# Mutating a nanobody against a PqqD family protein

The target is a PqqD family protein from Bacillota, or possibly one domain of it. The site considered here spans helices, strands and the loops between them.

Target sequence: MKLKKEFILREIAGEYILVPTGETTLNFNGLITVNELGAFIWNNIEKVNSEEDILKLILDEYEVEENIAREDLNEFLNKLKAAEII

Starting nanobody, 121 residues: EVQLVESGGGVVQPGGSLRLSCAASGFHIATQTMYWYRQAAGIERELIARIRLTGSIEYVDSVKGRFTISRDNSENTMYLQMNSLRAEDTGLYYCAKQNSFGLDLGDSRIWGQGTLVTVSS

Modelled complex:
């Protein structure tokens, strides 16, 4: 999937942070915090073609119910869309 | 609406035990990294325990071997079993989760209101 804004993911003191880079620094103020699942999604978002591909990766990596993982994935992606990051 | 409600605090003698509960609503704890923090008077909240969504668990050194974090995904509730309590464990205990997406560091955690643990003789 294609990102519209550039960030670098950093882990600092057990927190995951998206730090704006490149042109993003001109049109985005502040930092974005994400949880562990959000960081996992972020690390894989450009490596896949669809949301379903990410869901498969989540289910392979974690012992979670599919419907629960799908709900959380959709929520996270919707927040990225609302922030115009994807 | 996302909410966390702690319970189980109380007054206990040194060497005693308490079990804290963190009831969650508005989200599924099964997909979340969940945290326990504590706050002694006049000090910032400190992280004491974390359970990752993988089930892996981490404790700060001061509670290792005495505290056990667990969760029951069917009840959407996290627990903290506290054994061999010491006076230094006195404080307000909070459970927390990180927002899946926050716009600044001020939005990074969702907290309960806390439950008071007092260890005194």
């Amino acid at each position: 999937m294609k990102l519209k804004k550039e960030f670098i993911l950093r882990e600092i003191a057990g927190e995951y942070i998206l730090v704006p880079t490149g042109e993003t620094t001109l049109n985005f103020n502040g930092l974005i915090t994400v949880n562990e699942l959000g960081a996992f999604i972020w690390n894989n978002i450009e490596k896949v073609n669809s949301e379903e591909d990410i869901l498969k990766l989540i289910l392979d990596e974690y012992e979670v119910e599919e419907n629960i993982a799908r709900e959380d994935l959709n929520e996270f992606l919707n927040k990225l869309k609302a922030a115009e990051i994807i | 609406e996302v909410q966390l409600v702690e319970s189980g605090g109380g007054v206990v003698q040194p060497g005693g035990s308490l079990r804290l509960s963190c009831a969650a609503s508005g989200f599924h704890i099964a997909t979340q990294t969940m945290y326990w923090y504590r706050q002694a008077a006049g000090i910032e909240r400190e992280l004491i325990a974390r359970i990752r969504l993988t089930g892996s668990i981490e404790y700060v050194d001061s509670v290792k071997g005495r505290f056990t974090i667990s969760r029951d995904n069917s009840e959407n509730t996290m627990y903290l079993q506290m054994n061999s309590l010491r006076a230094e464990d006195t404080g307000l205990y909070y459970c927390a989760k990180q927002n899946s997406f926050g716009l600044d560091l001020g939005d990074s955690r969702i907290w309960g209101q806390g439950t008071l643990v007092t260890v005194s003789s």

All structures and changes in binding described here come from computer prediction, not laboratory measurement. Residues are numbered sequentially along each chain, not by an antibody scheme. Each trial mutates the binding loops (CDR1 to CDR3) of the running best, initially the starting design, which has no reliable placement on the target.

## Trial 1: F101T

Binder Phe101 in CDR3, whose contacts are as yet undefined, becomes threonine. What F101T does is reduce predicted binding. The variant cannot be placed reliably either, so contacts offer no explanation, and the starting design stays.

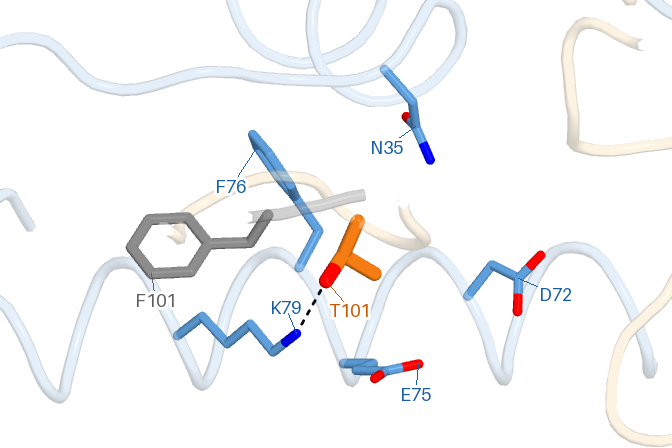
F101T near target Phe76 and Lys79, with the old binder laid onto the new pose, the old side chain gray, the new one orange and target residues blue. Here and below, any dashes link polar atoms that lie close in one sampled model; the description keeps to bonds found in a majority of the models.

## Trial 2: A30G and T33V

In CDR1, binder Ala30 loses its methyl group and Thr33 trades its hydroxyl for a methyl; neither has assignable contacts. Where these mutations are made, predicted affinity slips. Placement remains uncertain, leaving the cause unknown, and both are dropped.

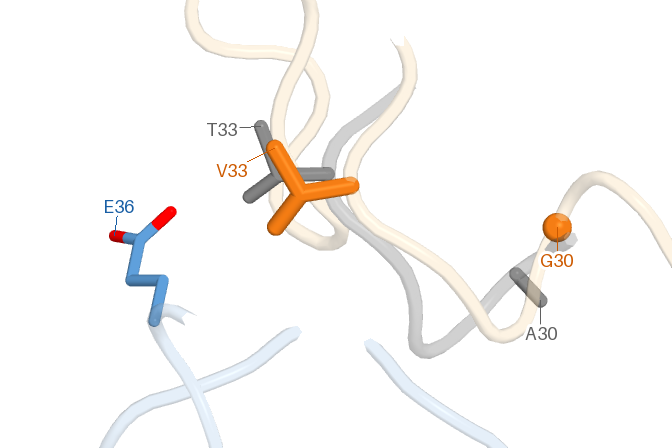
T33V and A30G, shown with target Glu36.

## Trial 3: G102S

Binder Gly102 in CDR3, also without defined contacts, becomes serine. G102S greatly strengthens modelled binding and gives a new running best. The nanobody now takes a definite position, with a backbone-to-backbone hydrogen bond from Ser102 to target Thr33. Glycine has the same bonding groups, so serine probably helps by limiting the loop's flexibility.

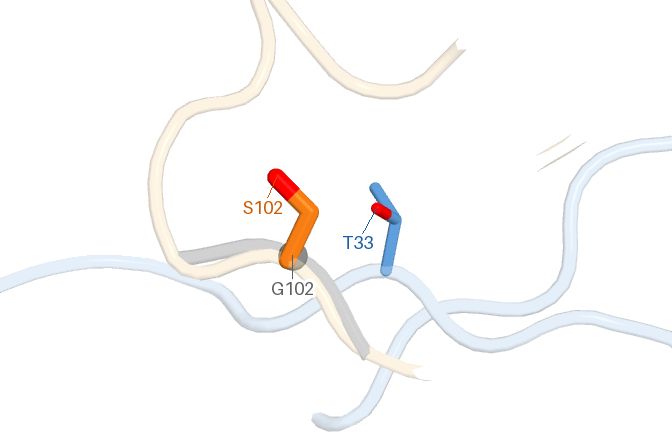
G102S beside target Thr33.

## Trial 4: H28Y and S100G

Binder His28 in CDR1 rests against target Ile68 and hydrogen-bonds to Glu71. Binder Ser100 in CDR3 pairs backbones with target Asn35 and hydrogen-bonds to Lys79. With tyrosine and glycine in their places, the predicted outcome is a large loss of affinity. The defined pose disappears, and the pair is discarded. Either a disrupted histidine bond or a looser CDR3 could be responsible.

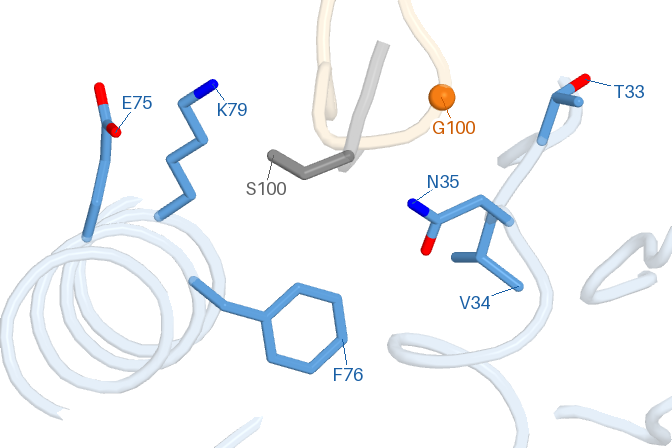
S100G near target Asn35 and Lys79.

## Trial 5: Q32N

Binder Gln32 in CDR1 hydrogen-bonds to target Asn35. The complex bearing Q32N is predicted to be about as tight as the running best. Asparagine keeps the bond, suggesting that a shorter amide suffices, but it is not adopted here.

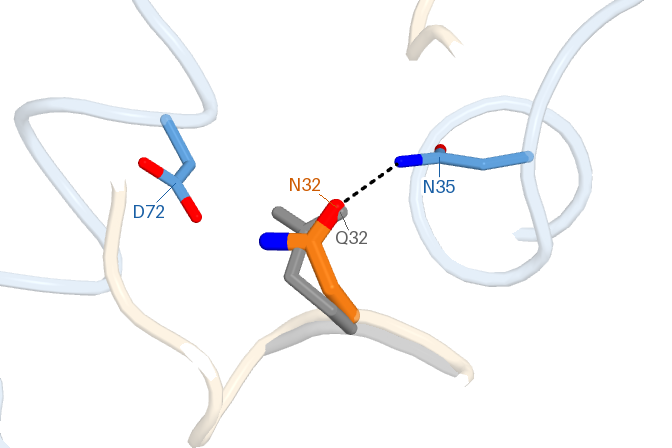
Q32N with target Asn35 and Asp72.

## Trial 6: Q32T and S108T

Threonine replaces both binder Gln32, the partner of target Asn35, and CDR3 Ser108, which lies against target Thr33. Under these mutations, computed affinity moves downward, and neither is kept. Thr108 retains its contact, but Thr32 finds no steady partner. Binder Leu53 also loses its bond to target Glu36, and binder Phe101 loses contact with target Leu80 and Ile85. The missing amide is a plausible cause, though it is not isolated.

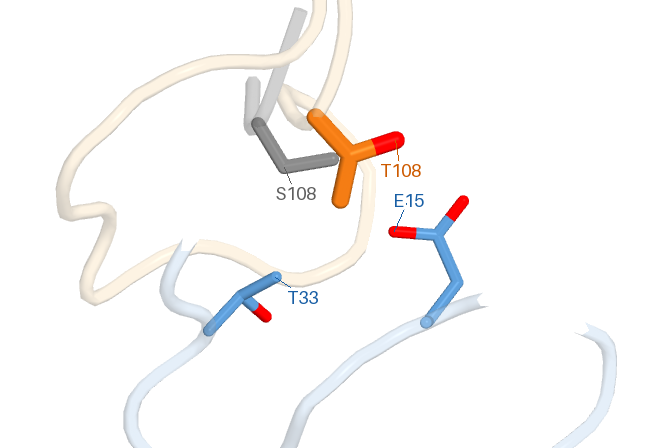
S108T with target Glu15 and Thr33.

## Trial 7: T54A

Binder Thr54 in CDR2 sits against target Tyr62. T54A essentially leaves predicted binding as it was. Alanine makes the same contact, so the hydroxyl appears dispensable. The running best retains threonine.

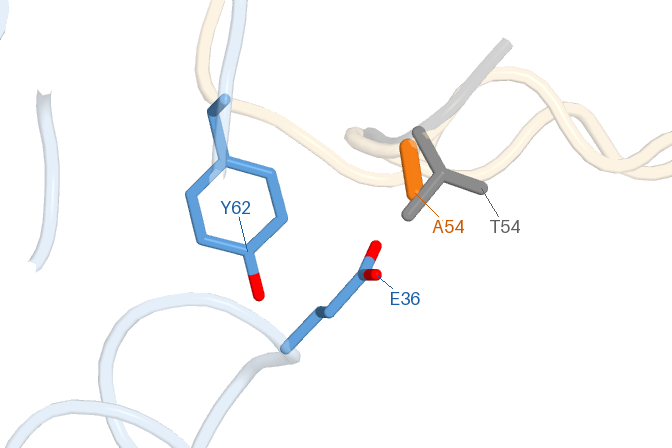
T54A near target Glu36 and Tyr62.

## Trial 8: S100R

Binder Ser100, hydrogen-bonded to target Asn35 and Lys79, becomes arginine. Where S100R is made, expected affinity falls sharply. No dependable pose remains, and serine stays. A long, positive side chain may crowd the backbone pairing and repel Lys79.

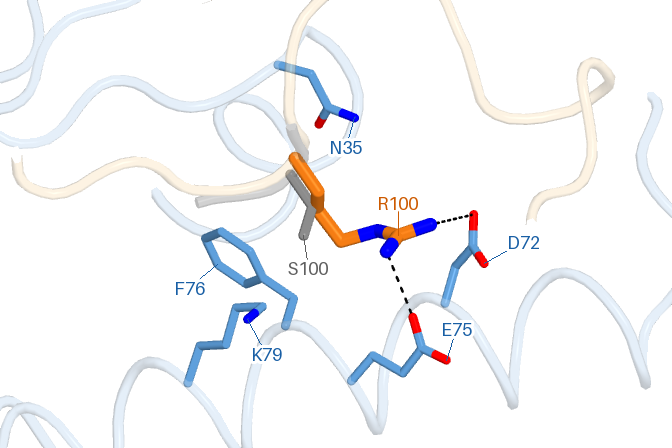
S100R near target Asn35, Phe76 and Lys79.

## Trial 9: L53F and S102R

Binder Leu53 in CDR2 nestles against target Glu36, Leu37 and Tyr62, with a backbone hydrogen bond to Glu36, while binder Ser102 pairs with target Thr33. Introducing phenylalanine and arginine weakens modelled binding, so both are dropped.

Arg102 preserves the backbone pairing, but Phe53 loses the Glu36 bond and the Tyr62 contact. Contacts with target Val64 and Ile85 also go, although new polar links form to Glu36 and Glu15. The rigid ring may fit poorly, but arginine could share the blame.

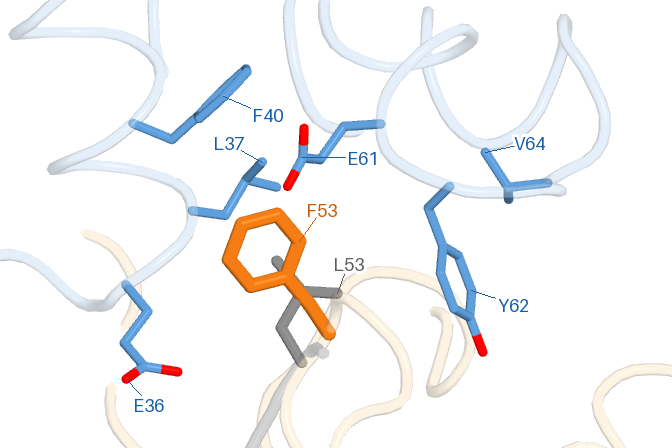
L53F among target Glu36, Leu37 and Tyr62.

## Trial 10: A30S and Q98I

Binder Ala30 grazes target Val64, and CDR3 Gln98 lies against target Asn35. For their replacement by serine and isoleucine, the prediction is a gain of affinity, and both join the running best.

Ser30 brushes target Val64 and Ile68, and Ile98 still meets Asn35. Binder Arg52 gains a salt bridge to target Glu36 and binder Arg109 settles against target Glu15, while binder His28 loses its hydrogen bond. Branched isoleucine may steady CDR3, but the two contributions cannot be separated.

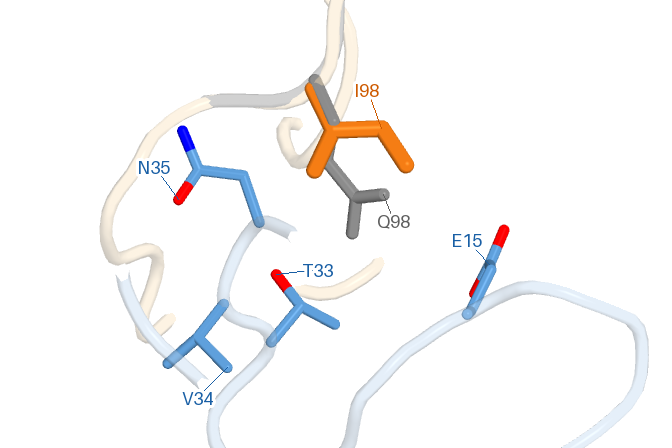
Q98I with target Glu15, Thr33, Val34 and Asn35.

## Trial 11: F101I and L105F

In CDR3, Phe101 sits among target Ile32, Phe76, Lys79, Leu80 and Ile85, and Leu105 touches target Leu31. The complex bearing F101I and L105F is predicted to be far looser than the running best, which stands.

Ile101 gains target Val34 but no longer reaches Ile85. Phe105 keeps Leu31, while neighbouring binder Leu103 loses target Phe28. A new backbone bond from binder Ile98 to target Asn35 does not compensate. This hydrophobic surface seems sensitive to shape, though either mutation could be the cause.

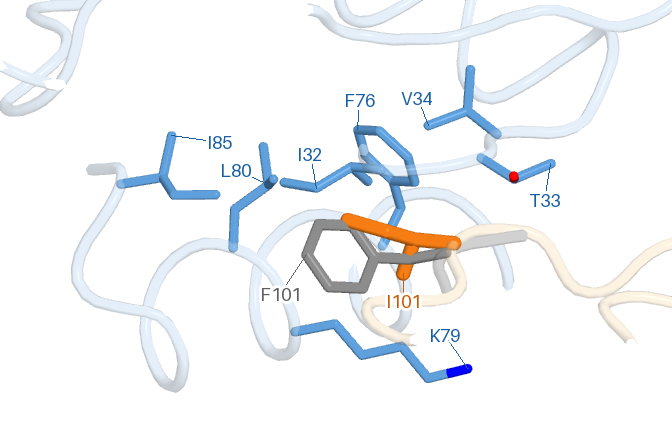
F101I among target Ile32, Val34, Phe76, Leu80 and Ile85.

## Trial 12: S30D

Binder Ser30 only skims target Val64 and Ile68. Under S30D, predicted affinity moves steeply downward. The pose becomes uncertain, and serine stays. Aspartate may be too large here, or be repelled by acidic target residues such as Glu65.

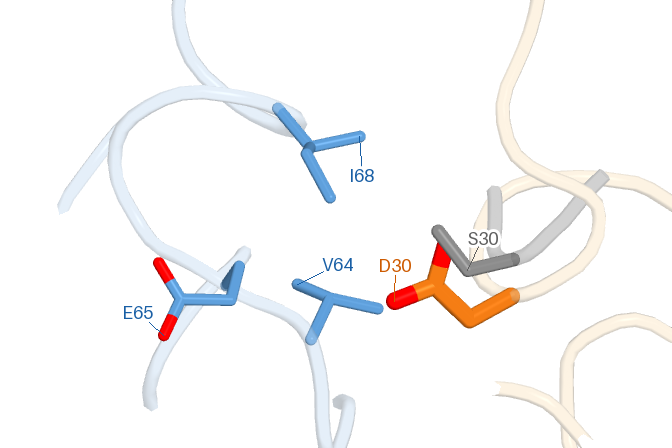
S30D near target Val64, Glu65 and Ile68.

## Trial 13: T33K

Binder Thr33 hydrogen-bonds to target Glu36. What T33K does is severely reduce computed binding, and it is rejected. Lysine could in principle pair with glutamate, yet no reliable placement survives, perhaps because its long chain does not fit.

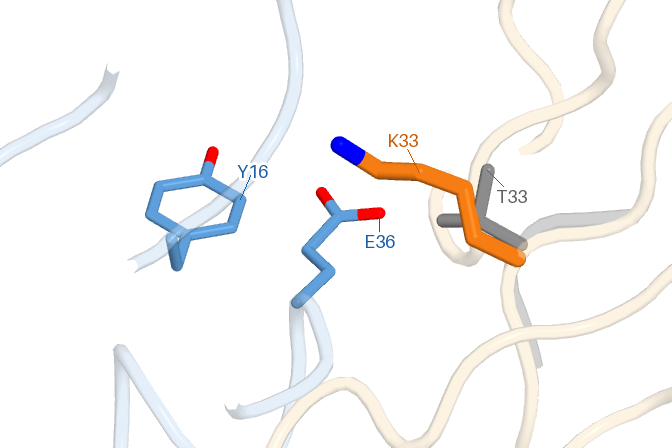
T33K laid onto the earlier design's pose, with target Tyr16 and Glu36.

## Trial 14: Q32N and L53I

Binder Gln32 bonds to target Asn35, and binder Leu53 contacts target Glu36, Leu37 and Tyr62. Where asparagine and isoleucine replace them, predicted affinity climbs, and both are carried forward.

The new residues keep the same partners. Elsewhere, binder Thr31 stops packing against target Asp72 and binder Arg52 loses its salt bridge, so contacts do not explain the gain. The earlier neutrality of Q32N points toward L53I, but the background has since changed.

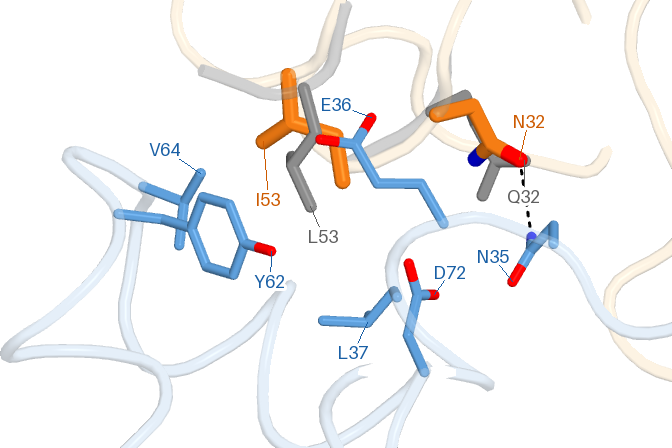
L53I and Q32N with target Asn35, Glu36, Leu37 and Tyr62.

## Trial 15: S30N and R109E

Binder Ser30 lightly touches target Val64 and Ile68, while CDR3 Arg109 lies against target Glu15 in a salt bridge. Substituting asparagine and glutamate greatly weakens modelled binding. The pose is no longer defined, and both are dropped. Charge reversal probably repels Glu15, although asparagine, similar in size to aspartate, may also be unwelcome at position 30.

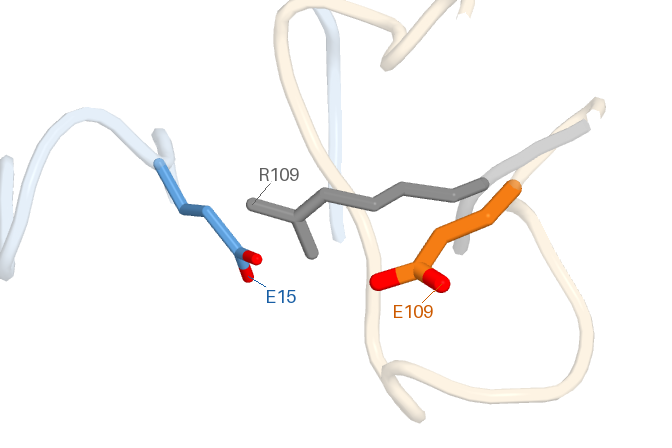
R109E laid onto the earlier design's pose, with target Glu15.

## Trial 16: I53M and L105P

Binder Ile53 meets target Glu36, Leu37 and Tyr62, and binder Leu105 meets target Leu31. With methionine and proline, the predicted outcome is essentially no change in affinity, so the running best stands. Met53 keeps those contacts and the backbone bond, perhaps because it is flexible. Pro105 only brushes target Leu31 and Thr33.

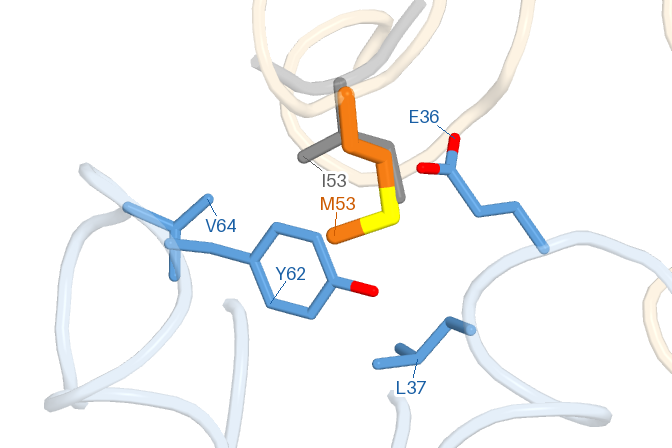
I53M among target Glu36, Leu37, Tyr62 and Val64.

## Trial 17: R52H and S108N

Binder Arg52 in CDR2 grazes target Glu11, Tyr16 and Glu36, and binder Ser108 rests on target Thr33. The complex bearing R52H and S108N is expected to differ little from the running best, and neither is adopted. His52 grazes only Glu36, while Asn108 adds a hydrogen bond to Thr33. That bond may merely replace one to water, or the mutations may offset each other.

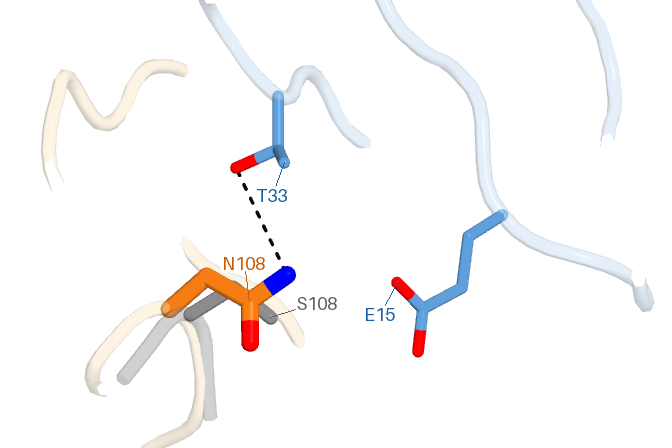
S108N with target Glu15 and Thr33.

## The resulting design

The overall best carries A30S, Q32N, L53I, Q98I and G102S. It is predicted to bind far better than the starting design, through a confidently modelled interface.

Final sequence: EVQLVESGGGVVQPGGSLRLSCAASGFHISTNTMYWYRQAAGIERELIARIRITGSIEYVDSVKGRFTISRDNSENTMYLQMNSLRAEDTGLYYCAKINSFSLDLGDSRIWGQGTLVTVSS

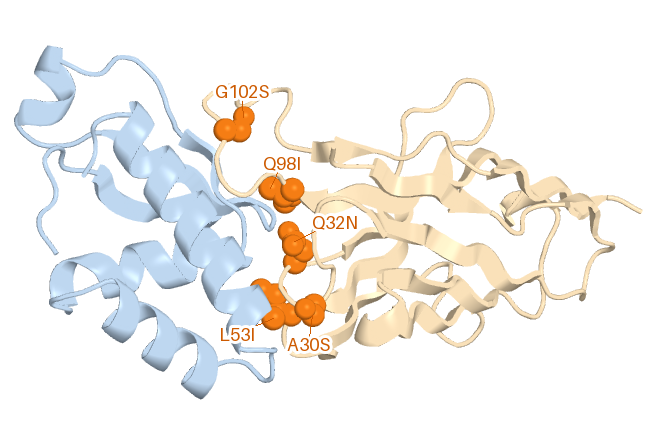
The final complex, with the target pale blue, the binder pale orange and side chains that differ from the start as orange spheres.

## What this target wants from a binder

The predictions favor a CDR3 that pairs backbones with the target, through binder Asn99 and Ser100 to target Asn35 and binder Ser102 to target Thr33. Serine in place of glycine at 102 is the clearest single gain. Alongside, binder Phe101 occupies the hydrophobic patch around target Phe76, Leu103 covers target Phe28 and Ile32, and Ile98 rests on target Asn35.

Around this core, they favor an aliphatic side chain at binder position 53, an amide at 32 for target Asn35, threonine at 33 for target Glu36, histidine at 28 for target Ile68 and Glu71, and arginine at 109 for target Glu15. Several of these preferences rest on paired mutations and are therefore tentative.

Binder positions 52, 54, 105 and 108 tolerate some change. The predictions argue against aspartate at 30 and long, positive side chains at 33 or 100, and, less certainly, against an aromatic ring at 53, loss of the ring at 101 or a negative charge at 109.